Nanobody variants against a Streptomyces NTF2 family protein

The target was a nuclear transport factor 2 family protein from Streptomyces. Its site combined a helix face, several strands and adjoining loops, with hydrophobic side chains bordered by polar and charged ones.

Target sequence: MSTSAPHRPLTTAEVIDRFNQVFQQHDPSGLAALVADDCVMEGVSPAPDGSRVEGAEDCVRFWAELATDAANTFEIEDVLVAGELSVIRWRFVFGSGDKDYVRCVNVMRVENGLITEACGYAKTA

Starting nanobody (VHH) sequence: QLQLVESGGGLVQAGGSMRLSCAASRNLTGYYVGWHRQAPGKQRELVAKIFFDKTDYADSVKGRFTISRDNTKNTVYLQMNSLKVEDTAVYYCAALLAFIDLEYWGQGTQVTVSS

Structure prediction before any mutation:
Amino acid sequence: MSTSAPHRPLTTAEVIDRFNQVFQQHDPSGLAALVADDCVMEGVSPAPDGSRVEGAEDCVRFWAELATDAANTFEIEDVLVAGELSVIRWRFVFGSGDKDYVRCVNVMRVENGLITEACGYAKTA
Amino acid sequence: QLQLVESGGGLVQAGGSMRLSCAASRNLTGYYVGWHRQAPGKQRELVAKIFFDKTDYADSVKGRFTISRDNTKNTVYLQMNSLKVEDTAVYYCAALLAFIDLEYWGQGTQVTVSS
């Protein structure tokens, strides 16, 4: 019998902060706890709609593999939170040259403390 | 940066089989990986692609070619069966990190099908 106090879901801002830390620290160990069973992620490409990844297992696997690649740096430019939605402006830095980055936007929905949707957009090369 | 190296090309008789490999310098999970080919005097065309467990093929190779991956070796394969002279081309591996629209290409491997 459990008598612990009721737990409340993390806020959108709290979820996004932990999500971003996964990438900034290259440490996906807390990622699965942030992702809803029915999560859907859409990538930037290919046109017209981008690639689609469905379900927590595949979304977590994708994000975890991306996060653990220490050759790359994930720089947050700005985070805007409005209710269940977050807009993350960030840079994917893939080399040491002064133009070795892609500027990106990740639009995420967080429902009941869990990521349910992520849609990526990026400046083209 | 991600590096891609194709191997396995060469000369084969029509009706024969050949397997191409695309070895990546890092894990390809989350990459949209495709094999493309360019025959002399023609435009480069997508032949086969794989993303997670989803595959797709150009009509000209459907039923004859199979794309697959081995994540433990960071390698994507193209099994080419029932080869025809018109399959002669340089075959290129390309990997697209669809999440941010970042694409890398290998240098290509020559496949020559003789009659």

Numbering ran sequentially along each chain, not by an antibody scheme. All structures and binding effects here were model predictions, not experimental findings.

At the start, the binder's CDR1 lay against target Glu65 and Asp69, and CDR2 against target Ser51, Val53, Asp58 and Phe62. CDR3 paired its backbone with target Val44 and Ser45 and reached target Phe62, Trp90 and Phe92. Each mutant was made from, and compared with, the best design so far, called the working design.

F99V, in CDR3, probably left the binder holding the target more tightly, according to the prediction. Phe99 had rested against target Met41, Phe62, Leu66 and Trp90, and valine kept all but Met41. Binder Phe51 now reached target Phe62, and binder Leu96 reached target Pro46, suggesting that a smaller side chain let the surrounding loops settle closer. The replacement was carried forward.

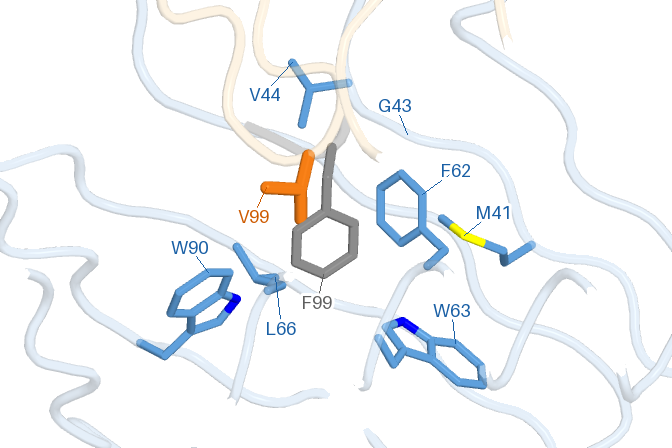
F99V, with the old side chain gray, the new one orange and target residues blue, including Met41, Phe62, Leu66 and Trp90. Here and below, any dashes link polar atoms that lie close in one sampled model; the text follows the consensus of the predictions, so the two can differ.

What L96W+L97N did to predicted binding was reduce it sharply. In CDR3, Leu96 had lain against target Ser45 and Pro46, and Leu97 against target Phe92. The mutant could not be placed reliably on the target. Added bulk at 96 or lost hydrophobicity at 97 could have been responsible, and neither replacement was kept.

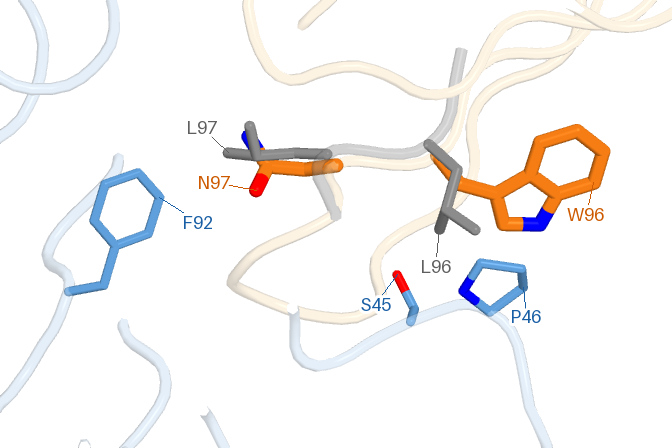
L96W+L97N beside target Ser45, Pro46 and Phe92.

With G30P+D101P installed, the nanobody was predicted to be a far superior binder. In CDR1, Gly30 had only grazed target Phe62, whereas proline pressed against Phe62 and Leu66. In CDR3, Pro101 loosened the aspartate's contact with target Val44 and Ser45, while binder Ile100 gained a backbone hydrogen bond to Ser45 and left target Cys104. New packing, stiffer loops or removal of a charge might each have helped. Both prolines entered the working design.

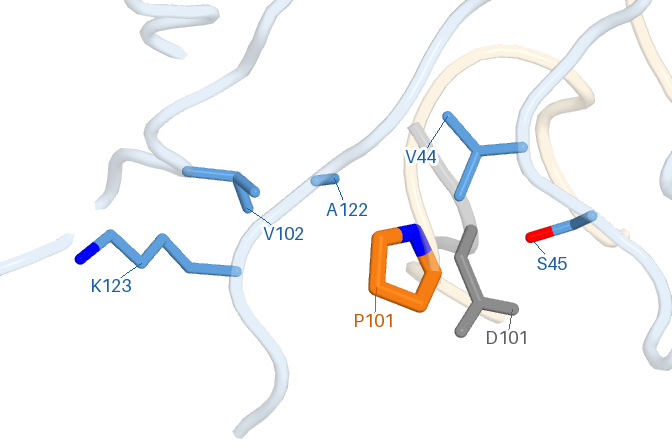
D101P among target Val44, Ser45, Val102, Ala122 and Lys123.

In summary, P101Y was a neutral change in computed binding. Tyrosine settled against target Val44 and Ser45, which proline had merely brushed, and binder Leu97 gained a backbone hydrogen bond to Ser45. The added contact brought no evident benefit, so Pro101 stayed.

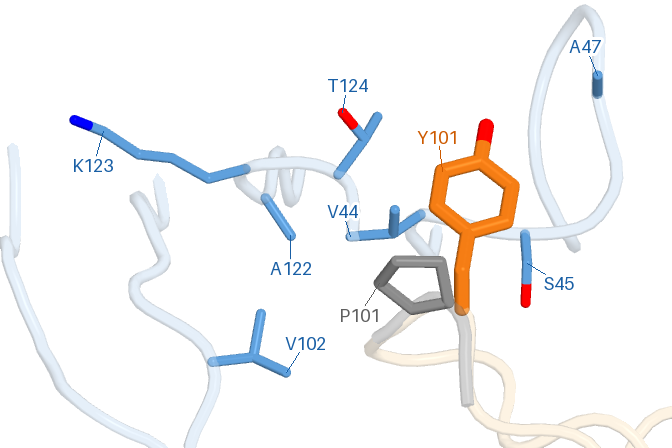
P101Y with nearby target residues, including Val44, Ser45, Val102 and Lys123.

Modelled binding deteriorated after F51E, in CDR2. The ring of binder Phe51 had covered target Ser51, Val53 and Phe62, while glutamate scarcely reached Ser51 and Val53. A new salt bridge from binder Asp53 to target Arg61 did not compensate. A carboxylate seemed a poor substitute on this largely nonpolar patch, and Phe51 was retained.

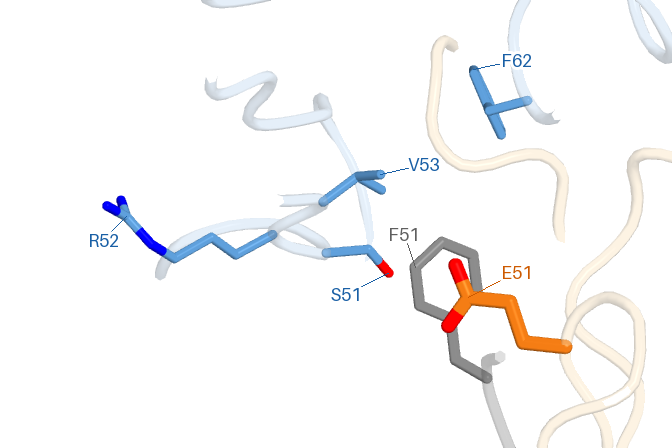
F51E against target Ser51, Arg52, Val53 and Phe62.

All told, the F52I mutant was predicted to bind more weakly, and it was set aside. In CDR2, Phe52 had spanned target Val53, Asp58 and Phe62, but isoleucine met only Asp58. Binder Lys54 also lost its hydrogen bond to the backbone of target Arg52. Hydrophobicity without the ring's reach appeared insufficient.

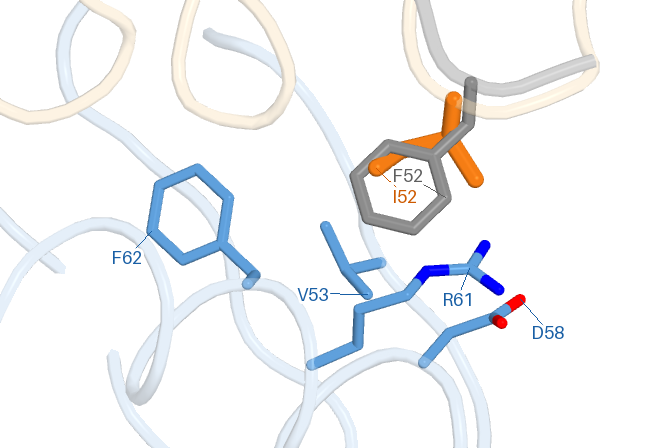
F52I beside target Val53, Asp58, Arg61 and Phe62.

A98F, in CDR3, was expected to leave the binder holding the target far less tightly. Ala98 had touched target Phe62 and formed backbone hydrogen bonds with target Val44 and Ser45. Phenylalanine preserved these and added target Met41, Gly43, Ser51 and Val53, but binder Asn27, Thr29 and Pro30 each lost a contact with the target helix. The ring may have wedged CDR1 out of position. Ala98 stayed.

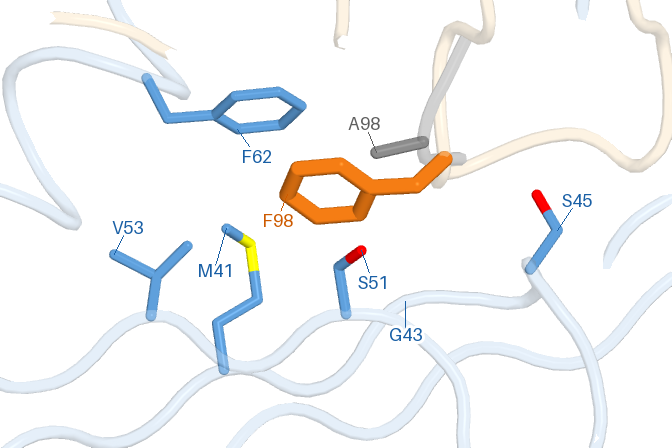
A98F among target Met41, Gly43, Ser45, Ser51, Val53 and Phe62.

What R26K+Y32V did to computed binding was improve it. Both positions lay in CDR1. Lysine kept arginine's salt bridge with target Asp69, valine gave up most of tyrosine's contact with target Pro46, and binder Leu97 gained a backbone hydrogen bond to target Ser45. That bond may have helped, but neither replacement could be credited alone. Both joined the working design.

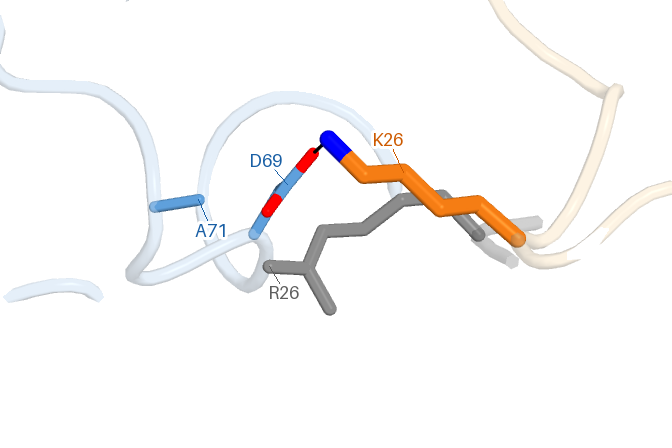
R26K near target Asp69 and Ala71.

With I100F installed in CDR3, the nanobody was modelled as an inferior binder. Ile100 had contacted target Phe92 and Val102 and hydrogen-bonded through its backbone to target Ser45. Phenylalanine lay against target Val102 and Ala122 without that bond, and binder Leu102 came away from target Phe94. The larger ring apparently shifted the loop, and it was not kept.

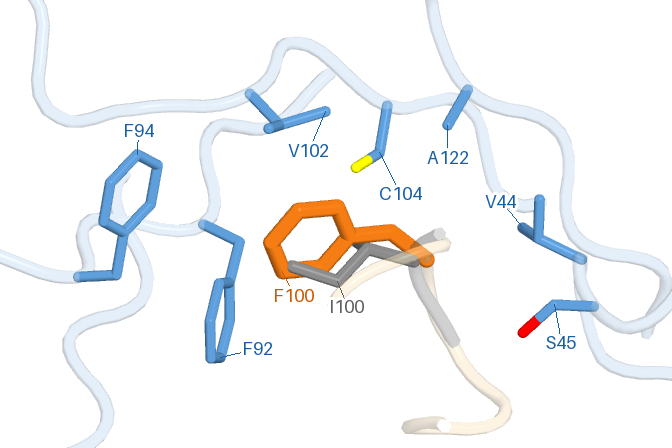
I100F with target residues including Ser45, Phe92, Phe94, Val102 and Ala122.

P101K amounted to a large predicted setback. Proline had skimmed target Val44, Ser45 and Ala122. Lysine leaned on Ser45, and binder Pro30 lost target Leu66. These small shifts did not explain so large a loss. Since tyrosine had been tolerated, positive charge, perhaps near target Lys123, was a likelier cause than size. Pro101 remained.

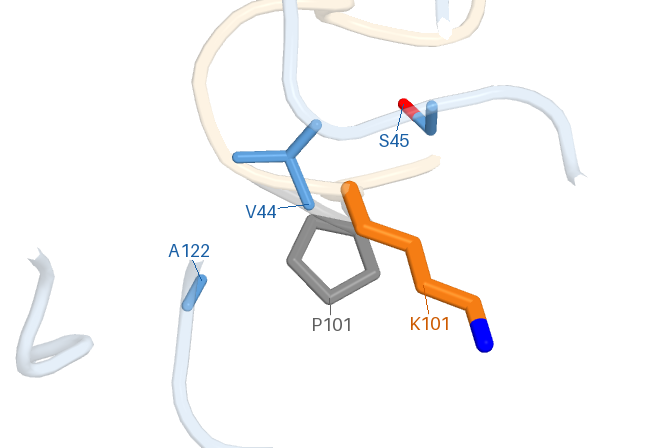
P101K beside target Val44, Ser45 and Ala122.

Predicted binding deteriorated severely after L96P+A98D, and no trustworthy bound arrangement emerged. Binder Leu96 had covered target Ser45 and Pro46, while binder Ala98 had sat against target Phe62 and paired with the target backbone. Proline might have distorted CDR3, or aspartate might have put a charge where water could not stabilize it. The pair was dropped.

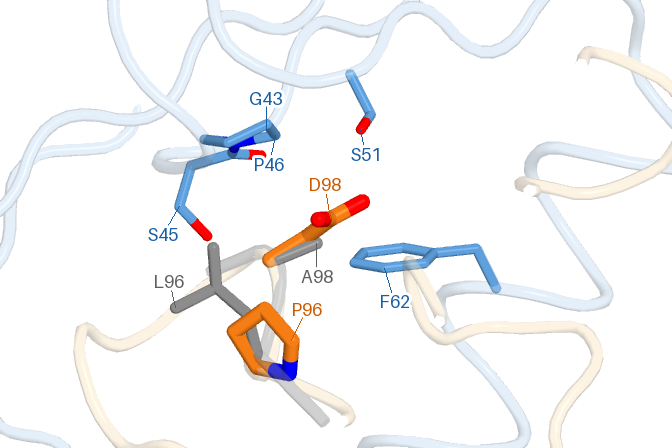
L96P+A98D with target Gly43, Ser45, Pro46, Ser51 and Phe62.

All told, F51E, repeated on the working design that now carried R26K+Y32V, was computed to bind far more weakly. Glutamate hydrogen-bonded to target Ser51 and touched target Pro46, but gave up the ring's contacts with target Val53 and Phe62. Binder Asp53 also came close to target Asp58, so repulsion may have compounded the lost packing. Phe51 again stayed.

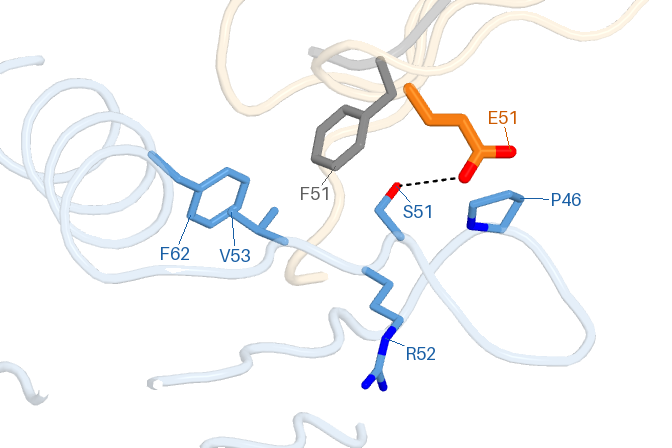
F51E among target Pro46, Ser51, Arg52, Val53 and Phe62.

V99Y+I100T probably left the binder attached less tightly, as modelled, and was not adopted. Tyr99 reached target Met41, Gly43 and Trp90 and hydrogen-bonded to target Asn106, but lost valine's contact with target Phe92. Thr100 preserved isoleucine's contacts. Binder Pro30 lost target Leu66, and binder Leu97 lost its bond to target Ser45. The contacts pointed toward the tyrosine, although this pair could not isolate it.

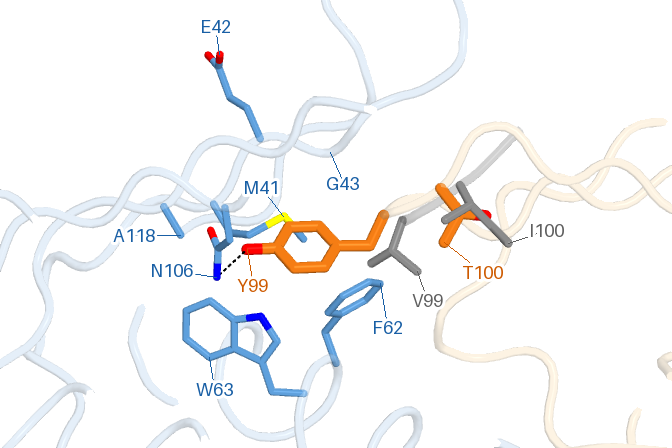
V99Y+I100T with target residues including Met41, Gly43, Phe62 and Asn106.

What F51M did to expected binding was reduce it. Methionine held on to target Ser51 and Phe62 but missed Val53, and a new salt bridge from binder Lys54 to target Glu54 did not make up the difference. A flexible nonpolar chain seemed to cover this patch less well than the flat ring, which was retained.

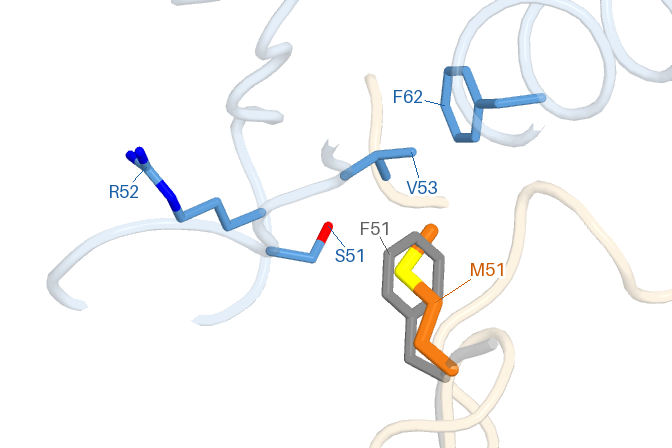
F51M against target Ser51, Arg52, Val53 and Phe62.

With F52S+V99P installed, the nanobody was predicted to be a much inferior binder. Serine lost the ring's contacts with target Val53 and Phe62 and hardly reached Asp58. Proline kept target Phe62 and Leu66 but not Phe92, and binder Lys54 and Leu97 lost their hydrogen bonds to the target. Removing the ring was a plausible cause, given F52I, but proline may have contributed. Neither was kept.

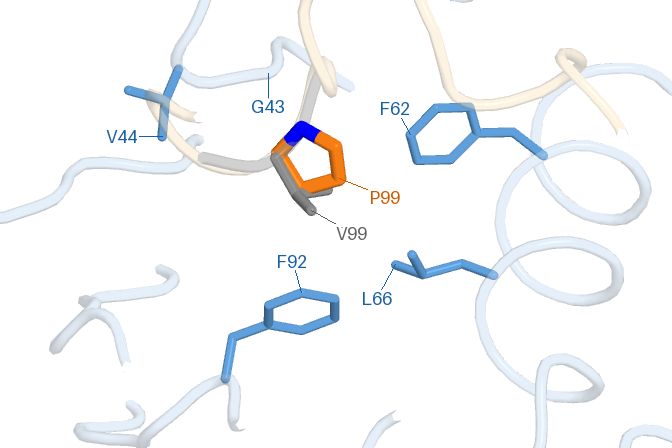
V99P among target Gly43, Val44, Phe62, Leu66 and Phe92.

In summary, N27L+F52L was a computed setback and was discarded. In CDR1, Leu27 retained little of asparagine's contact with target Glu65. In CDR2, Leu52 kept target Val53 but lost Asp58 and Phe62. This again fitted a need for the ring at 52, although the share of N27L was unresolved.

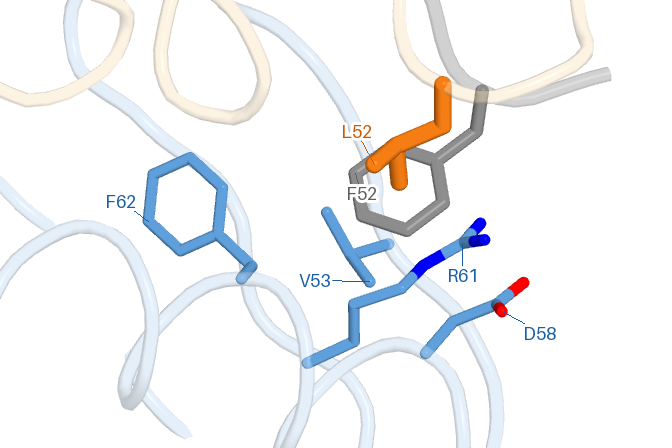
F52L beside target Val53, Asp58, Arg61 and Phe62.

Modelled binding deteriorated after V99Y alone. Tyrosine again traded target Phe92 for Met41, Trp90 and a hydrogen bond to Asn106. Binder Leu97 and Ile100 both lost their backbone bonds to target Ser45, and binder Pro30 left target Leu66. As with the original phenylalanine, a ring here appeared to reach deeper at its neighbours' expense. Val99 stayed.

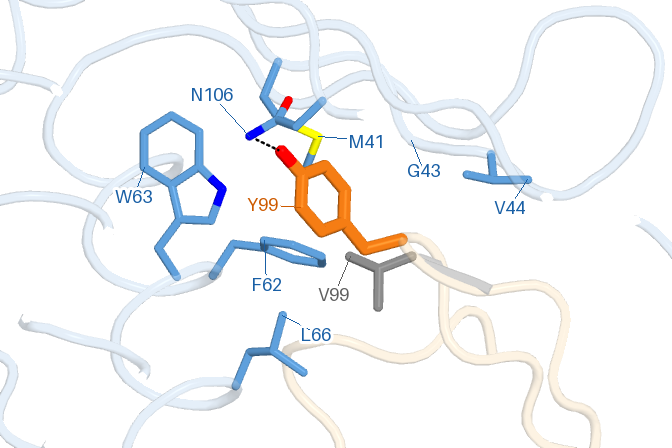
V99Y with target residues including Met41, Phe62, Leu66 and Asn106.

All told, P30A+I100T was predicted to bind about as well as the working design, which stayed unchanged. Ala30 kept target Phe62 and Leu66 but lost Glu65. Thr100 kept target Phe92 and the backbone bond to target Ser45, while binder Leu102 took up the contact it had lost with target Val102. Smaller side chains seemed tolerable here, at least together.

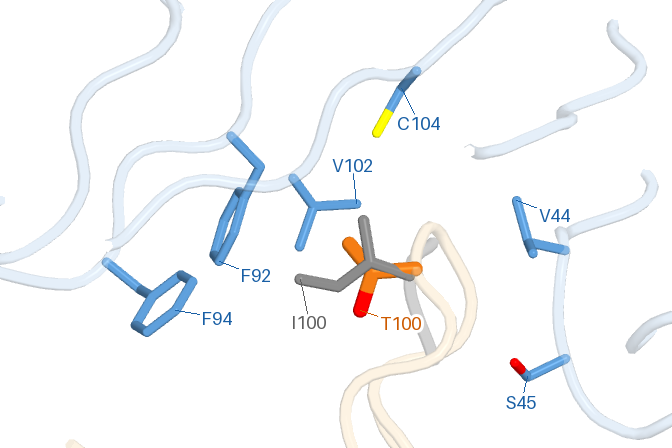
I100T among target Val44, Ser45, Phe92, Phe94, Val102 and Cys104.

F51E+V99W was expected to leave the binder holding the target far less tightly, and was not carried forward. Glu51 made only glancing contact with target Ser51 and Val53. Trp99 extended beyond valine's reach to target Phe19, Phe23, Trp63, Trp90 and Asn106, while binder Ala98 lost target Phe62 and binder Leu97 its bond to target Ser45. F51E alone had already been very damaging, so this showed only that tryptophan did not rescue it.

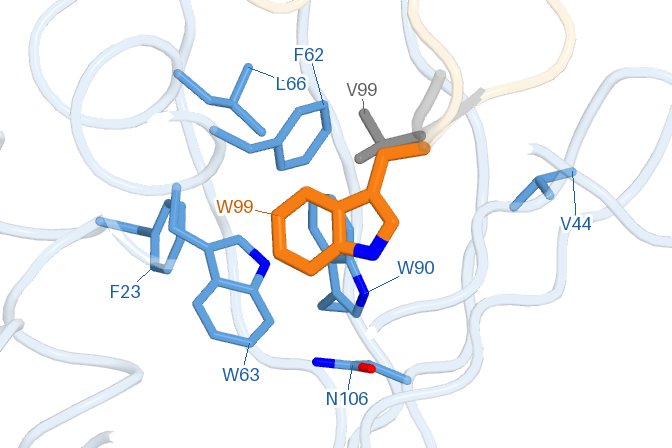
V99W with target residues including Phe23, Phe62, Trp63, Trp90 and Asn106.

The best design overall carried R26K+G30P+Y32V+F99V+D101P. It was predicted to bind far better than the start, with a confidently modelled interface.

Final sequence: QLQLVESGGGLVQAGGSMRLSCAASKNLTPYVVGWHRQAPGKQRELVAKIFFDKTDYADSVKGRFTISRDNTKNTVYLQMNSLKVEDTAVYYCAALLAVIPLEYWGQGTQVTVSS

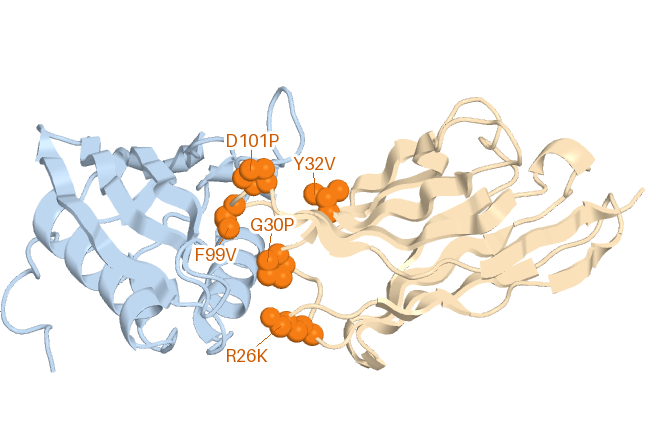
The whole final complex, with the target pale blue, the binder pale orange and the side chains that differ from the start as orange spheres.

The predictions favored a binder that gathered all three CDRs around target Phe62 and hydrogen-bonded its CDR3 backbone to target Val44 and Ser45. In CDR2, they preferred phenylalanine at both 51 and 52, covering target Val53 and Phe62. In CDR3, they preferred a small alanine at 98, a compact valine at 99 and isoleucine at 100, with threonine tolerated there alongside P30A. Binder Leu96 and Leu97 supplied nonpolar contact with target Pro46 and Phe92, though neither was tested alone. Position 101 accepted uncharged proline or tyrosine. The favored CDR1 had a compact nonpolar residue at 30 against target Phe62 and Leu66, a positive charge at 26 facing target Asp69, and valine at 32, all judged only from paired replacements.

The predictions disfavored removing either CDR2 ring, especially for glutamate at 51, as well as lysine at 101 and aromatic side chains at 98, 99 or 100. Bulky residues at 98 and 99 touched more of the target yet were predicted to bind less well, so the favored side chains there were those compact enough to leave the neighbouring contacts in place.